Client: The target is an E3 ubiquitin-protein ligase from Blattodea: MASPDGRNLINLLECPSCHQTMALPIFLCEAGHNVCYRCRGQRTNCPSCYNTITQTRNHLAERFAEKLPYSCTNQNLGCEEKFLLRDLPSHEAACPFRLYYCVPCRPRCRWRGRRFQVLEHMKDEHKELVWVKAYNSLVYENFDHKTDYTCTHILSSYREIFWCHSKRDAKQGKLFELVQYVGQKEKAAKFEYEFEFYAKGNSRRAIFRNTVHSEDDDVEKIYESGDCLILDLSVLKYFVTEKKQLFYNFTVERVWYN

The starting nanobody, numbered sequentially along its chain, is: DVQLVESGGGSVQAGGSLRLSCAASGKNLNLVLMGWFRQAPGKEREGVAAGYFNSPIRYYADSVKGRFTVSLDNAENTVYLQMNSLKPEDTALYYCAAAKKGGSLTLSPSEYDYWGQGTQVTVSS

Folding the sequences together gives this model.
């Protein structure tokens, strides 16, 4: 089973190329070294000895990897639980010791901390990016459709926090808006977000409502898929005043299932 | 250590316009948030309009949104309030306020550290 120092056995199951838990299947090079599925897809030669990576699988190593208890990547931060390989990704996504970053201000802001510290960091260092109401009546000043703009606010309401992403892409001629829930992926569906743009001097309105996304979702892929607010800037010109003001309401709501 | 001086108040007929200005002076300004508040006789001070110098987003009371425009001049540490389509209910003493640290409730007086003496705006019917 394990040697007196079980760390040697676990080290043999780390990929020598990426230094992470091996992705299954595990392949062998001609000299017998293990190469994980992920790294085999990127190379033809063994990272340990430069011999050819074969199609032969190391079934014994795969069976060991499936049975061994692995530490969470956050062990050094205090997570002491161990998991089977198949359960580790799900735990690490929701780990209470997981580090969070200052999403709105990375990489210039190098803050990292736990989820419960995110809002306080934003309030201390980035107050202009903080909204503490579920409903917000806002005016964007000096709106210029010919320039790019990217900004992320944090919204705190319902004892939850959300990243509210805004992007104006002058080349595409589009405005994008979306909201991500910060926390467990399953909880995002409990919330919806709404943008309402309205013209001054007439009754023209544009309203978009959608389910809040998980923080695990790639923001750029959401933009590309169109599963968010997308407005052509040619349409927005009817909402922008002569003084270059854009009036809008932004809401996050908890929704109930029946 | 920060002094705020308002100007531009006065009397005007309903439907008229006024422009208020407020310049900040003093040592180590480093202001991040400025705004306008008003107080009518017998009423509590209420937030009118505010913004952070490093954001294009502006915040307005619902009663003035679309009629009033707040603007900020970072180089001069100055905030302006353009008041159009004035109504008699806009009659009040208007205060400039500023903060070095600010907070999340931009139209709450508690978020502001420094206050001007106020300038009177009177709108007659």
């Amino acid at each position: 089973m394990a040697s007196p120092d079980g760390r040697n056995l676990i080290n043999l199951l780390e990929c020598p190329s990426c230094h992470q838990t091996m992705a299954l299947p595990i392949f062998l090079c001609e000299a017998g070294h293990n190469v994980c599925y992920r790294c085999r897809g990127q190379r033809t030669n063994c990272p340990s000895c430069y011999n050819t990576i074969t199609q032969t699988r190391n079934h014994l190593a795969e069976r060991f990897a499936e049975k061994l208890p692995y530490s969470c990547t956050n062990q050094n931060l205090g997570c002491e639980e161990k998991f089977l390989l198949r359960d580790l990704p799900s735990h690490e996504a929701a780990c209470p010791f997981r580090l969070y970053y200052c999403v709105p201000c990375r990489p210039r802001c190098r803050w990292r901390g736990r989820r419960f510290q995110v809002l306080e960091h934003m309030k201390d260092e980035h107050k202009e990016l903080v909204w503490v109401k579920a409903y917000n009546s806002l005016v964007y000043e000096n709106f210029d459709h010919k320039t790019d703009y990217t900004c992320t606010h944090i919204l705190s309401s319902y004892r939850e926090i959300f990243w509210c992403h805004s992007k104006r892409d002058a080349k595409q001629g589009k405005l994008f808006e979306l909201v991500q829930y910060v926390g467990q992926k399953e909880k995002a569906a409990k919330f919806e977000y709404e943008f309402e743009f309205y013209a001054k001097g007439n009754s023209r309105r544009a309203i978009f409502r959608n389910t809040v996304h998980s923080e695990d979702d790639d923001v750029e892929k959401i933009y590309e898929s169109g599963d968010c607010l997308i407005l052509d800037l040619s349409v927005l010109k009817y909402f922008v005043t002569e003084k270059k003001q854009l009036f809008y309401n932004f809401t996050v709501e908890r929704v109930w299932y029946n | 250590d920060v002094q705020l001086v308002e100007s531009g108040g006065g009397s005007v007929q309903a439907g008229g316009s006024l422009r208020l200005s407020c310049a900040a002076s003093g040592k180590n300004l480093n202001l991040v948030l400025m705004g306008w508040f008003r107080q009518a006789p017998g009423k509590e001070r209420e937030g009118v309009a505010a913004g952070y110098f490093n954001s294009p987003i502006r915040y307005y009371a619902d009663s003035v949104k679309g009629r009033f425009t707040v603007s900020l001049d970072n180089a001069e540490n100055t905030v302006y309030l353009q008041m159009n389509s004035l109504k008699p209910e806009d009659t009040a003493l208007y205060y400039c306020a500023a903060a070095k640290k600010g907070g999340s409730l931009t139209l709450s007086p508690s978020e502001y550290d420094y206050w001007g003496q106020g300038t009177q705006v009177t709108v007659s019917s």

Consultant: All structures and binding effects here are computed predictions, not laboratory measurements.

Client: What does Y112W in the binder's CDR3 do?

Consultant: It is predicted to be severely damaging. Y112 has no stable contact with the target, yet with tryptophan the binder cannot be placed reliably. The contacts don't explain this, and the starting design stays.

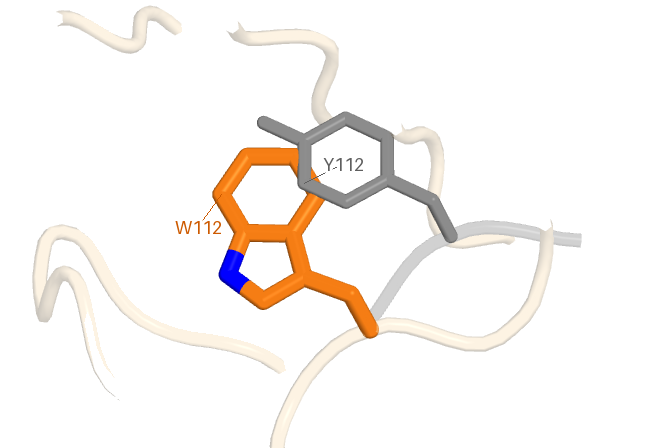
Binder substitution Y112W, old side chain gray and new orange; target residues, blue in close-ups, are too distant to appear. The close-ups each come from a single predicted structure, whose polar contacts are dashed; the text goes by what most predictions agree on, which may be fewer bonds.

Client: How about N28D in CDR1 with T106S and S108E in CDR3?

Consultant: This step is predicted to be beneficial, and all three carry forward. None of the old residues holds a steady contact, nor does D28. S106, however, rests against target V132 and hydrogen-bonds to its backbone, while E108 forms a salt bridge with the positively charged target K133. These links plausibly help, but the pose also shifts, and no substitution can be credited alone.

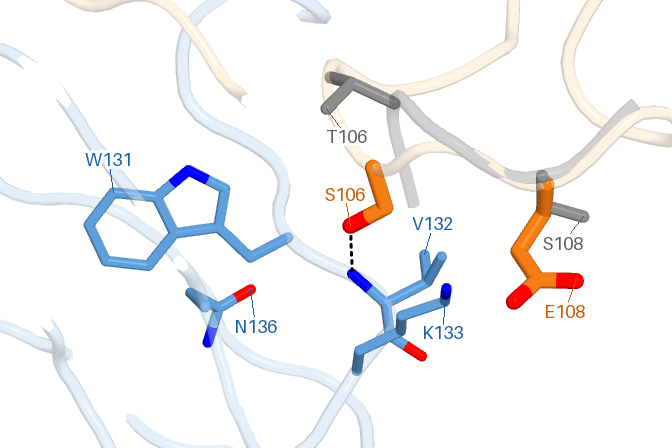
T106S and S108E near target W131, V132, K133 and N136, with the old binder laid onto the new pose.

Client: And Y52R in CDR2 with S104N in CDR3?

Consultant: The pair is predicted to be strongly deleterious and is dropped. Y52 touches target K127 and E128 and hydrogen-bonds to the K127 backbone; arginine keeps only E128, perhaps repelled by the lysine. Binder position 104 retains target V130 but loses V132, as does binder S106.

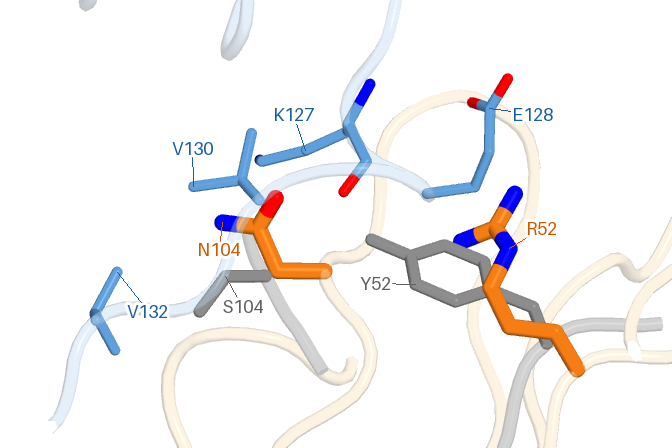
Y52R and S104N with target K127, E128, V130 and V132.

Client: What about P56L in CDR2 and L105F in CDR3?

Consultant: They are predicted to be highly damaging, so neither stays. Binder P56 lies against target Y140 and pairs backbones with E141, while binder L105 pairs with target V130. The variant has no dependable pose. Bulkier side chains may upset these backbone hydrogen bonds.

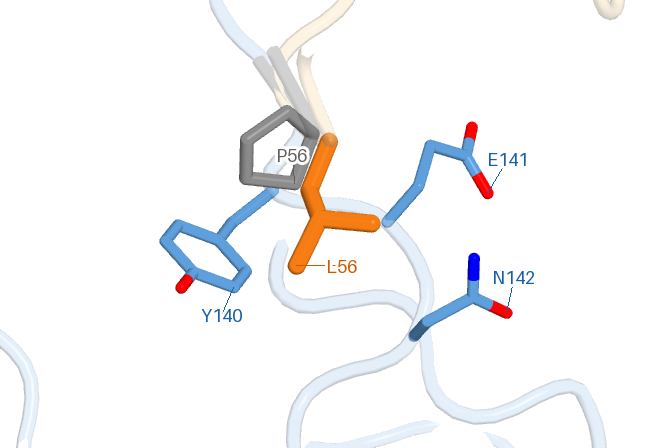
P56L laid onto the earlier pose, beside target Y140, E141 and N142.

Client: What happens with Y52F and S104G?

Consultant: Together they are predicted to be advantageous, giving the best design so far. Without the hydroxyl, F52 loses its hydrogen bond but still meets target K127 and E128. Where S104 touched target V130 and V132, glycine only grazes K127 and V130. Binder S106 loses target V132, but binder N54 and L105 settle against target E128 and W131, respectively. Glycine may let the loop fit better, though its effect isn't isolated.

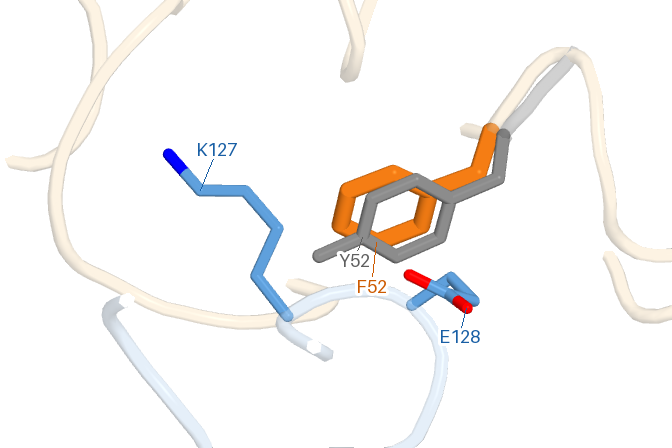
Y52F beside target K127 and E128.

Client: And V32S, Y59H and K100Y, one in each CDR?

Consultant: This step is predicted to be neutral and isn't kept. Serine loses V32's contact with target K127. Y59 touches target N136 and L138 and hydrogen-bonds to the Y135 backbone; histidine lacks that bond and touches S137 and L138. Either residue at binder position 100 merely brushes K127. A new contact between binder I57 and target W131 may offset the losses.

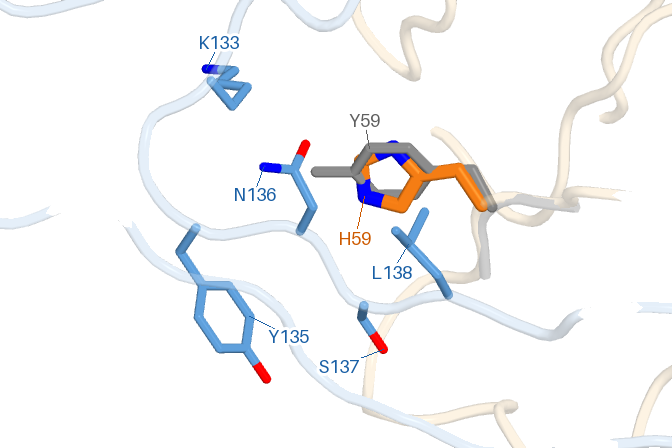
Y59H with target K133, Y135, N136, S137 and L138.

Client: What does F52N do alone?

Consultant: It is predicted to be tolerated, without clear gain, so F52 stays. Asparagine keeps target E128 and loses K127. Meanwhile, binder Y59 gains a hydrogen bond to target N136, and binder E111 reaches target V132. The aromatic ring seems dispensable.

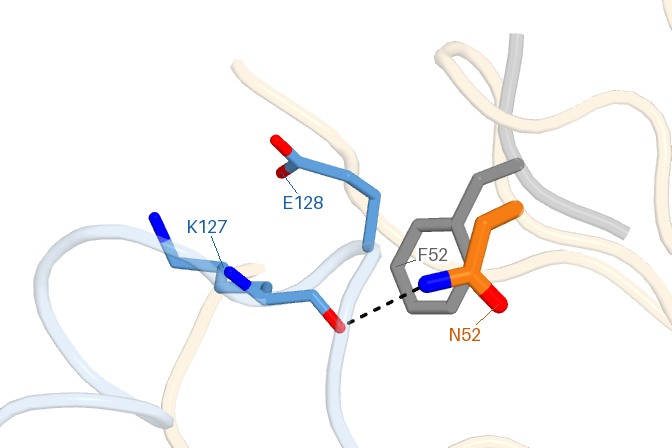
F52N beside target K127 and E128.

Client: How do N54Y in CDR2 and G104T fare?

Consultant: They are predicted to be strongly deleterious and are discarded. Tyrosine loses N54's hydrogen bond and packing with target E128. Threonine touches target K123 and V130, but neighbouring binder L105 loses its backbone bond to V130 and its contact with target W131. A side chain replacing glycine may push the loop out of position.

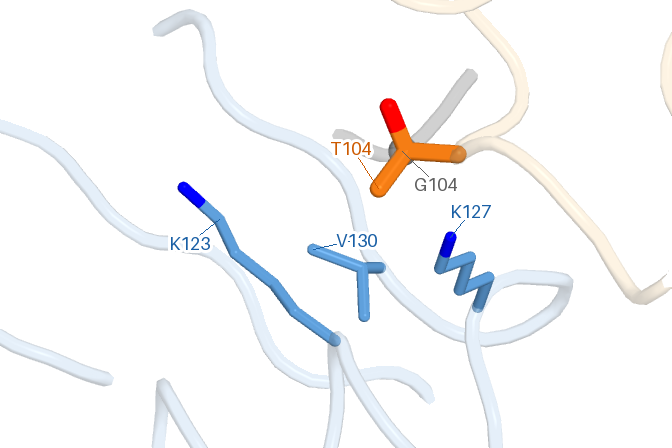
G104T with target K123, K127 and V130.

Client: What about R58K in CDR2 with G104I?

Consultant: The combination is predicted to be severely damaging and isn't adopted. Lysine preserves arginine's backbone pairing with target V139 and its contact with E141. Isoleucine, like threonine, meets target K123 and V130, and binder L105 again loses V130 and W131. Binder V32 also loses target K127. The repeated pattern suggests that branched side chains fit poorly at 104, although neither appears alone.

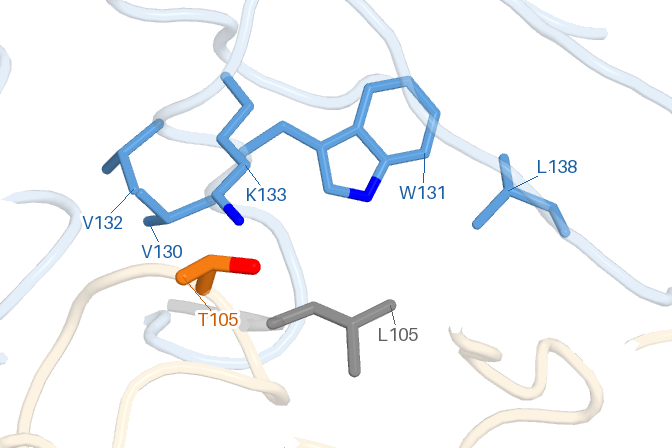
L105T with target V130, W131, V132, K133 and L138.

Client: And N54D with L105T?

Consultant: These are predicted to be highly deleterious, and neither is kept. Aspartate replaces a hydrogen bond to target E128 with a nearby negative charge, which probably repels it. Threonine touches target V132 but loses leucine's backbone bond to V130 and contact with W131. Binder Y59 and Y60 also lose hydrogen bonds to target Y135 and S137, respectively.

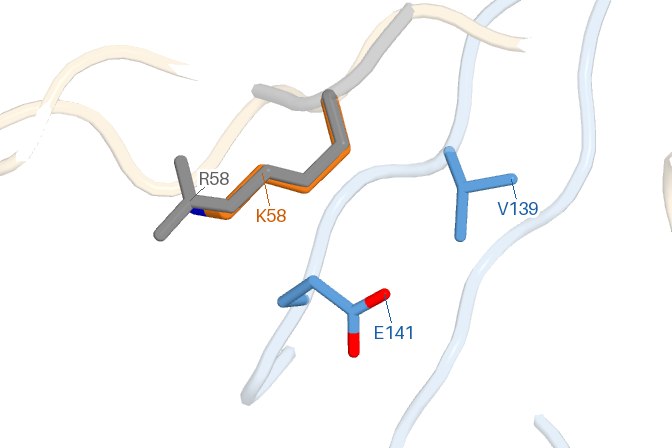
R58K beside target V139 and E141.

Client: What does F52S do?

Consultant: Serine is predicted to be beneficial and carries forward. It keeps target E128 and gives up K127, while in CDR1, binder L33 now reaches both and V32 gains E128. Binder L105 loses target W131. Removing the ring may let CDR1 approach; asparagine, somewhat larger than serine, brings no such gain.

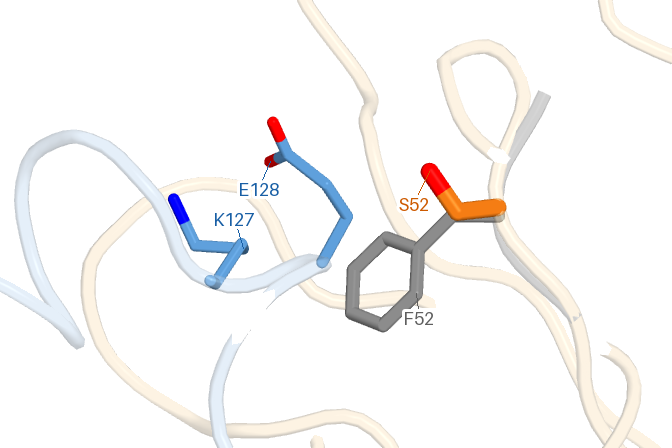
F52S beside target K127 and E128.

Client: How about L33Q?

Consultant: It is predicted to be damaging, so leucine stays. L33 rests against target K127 and E128, whereas glutamine only skims K127. Binder N54 and S55 lose their packing against E128, and binder Y59 loses target W131. Leucine probably suits the hydrocarbon stems of lysine and glutamate better than a polar amide does.

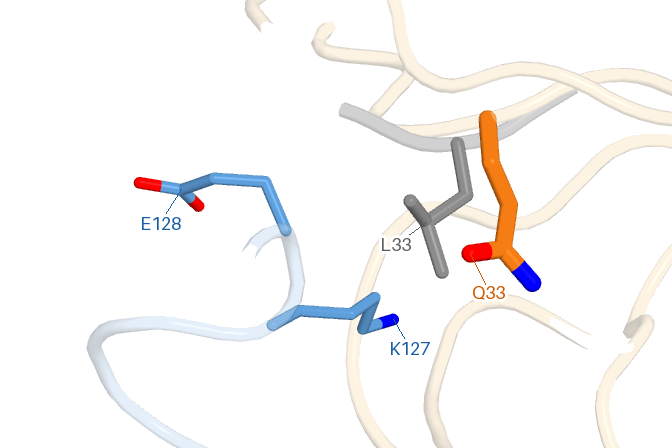
L33Q beside target K127 and E128.

Client: And L33Y, S55D and L105T?

Consultant: This step is predicted to be strongly deleterious and is set aside. Tyrosine keeps target E128 but loses K127. In CDR2, position 55 trades E128 for a hydrogen bond to target H153. Threonine loses L105's backbone bonds to target K127 and V130, and only grazes V130 and V132. Both steps containing L105T lose that pairing, which makes it a suspect without proving it responsible.

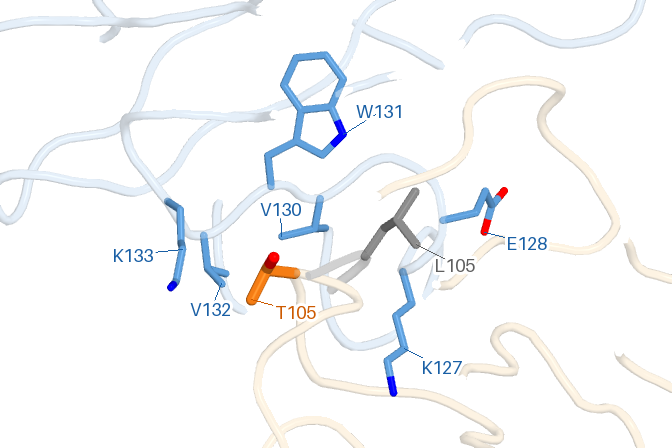
L105T with target K127, E128 and V130 through K133.

Client: What about P56L with K101Y and S106I in CDR3?

Consultant: They are predicted to be severely damaging and are dropped. No reliable pose emerges. Binder K101 and S106 only brush target K127 and V132, whereas P56 engages target Y140 and E141. Both variants containing P56L lack a reliable pose, so proline's rigidity may matter, though it never changes alone.

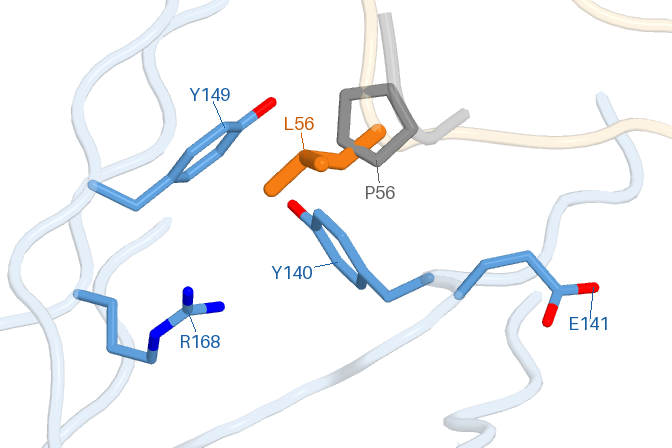
P56L laid onto the earlier pose, with target Y140, E141, Y149 and R168.

Client: Which design is best overall?

Consultant: The one carrying N28D, Y52S, S104G, T106S and S108E. It is predicted to be far better than the start, with a confidently modelled interface: DVQLVESGGGSVQAGGSLRLSCAASGKDLNLVLMGWFRQAPGKEREGVAAGSFNSPIRYYADSVKGRFTVSLDNAENTVYLQMNSLKPEDTALYYCAAAKKGGGLSLEPSEYDYWGQGTQVTVSS

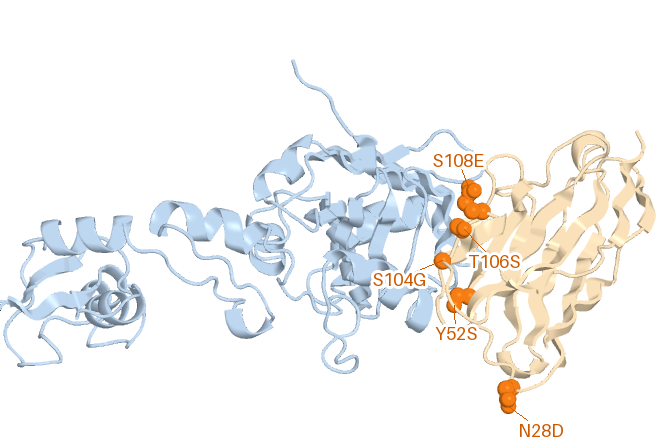
The final complex, target pale blue and binder pale orange, with side chains that differ from the start as orange spheres.

Client: So what does this target want from a binder?

Consultant: The predictions favor binder residues 56 to 60 lying along the target strand from Y135 to E141. P56, R58 and Y60 supply backbone pairing, while hydrophobic I57 and aromatic Y59 cover target L138. Binder framework residues D62 and K65 add hydrogen bonds, though no step tests them.

Around target K127 and E128, they favor aliphatic V32 and L33, a small serine at 52 and an uncharged asparagine at 54. In CDR3, they favor glycine at 104, leucine at 105 with its backbone bonded to target K127 and V130, and glutamates at 108 and 111 facing target K133 and K123.

They disfavor glutamine at binder position 33 and tryptophan at 112. With less certainty, because the substitutions come in groups, they also disfavor arginine at 52, an acid or aromatic at 54, bulk at 104, and replacing P56 or L105.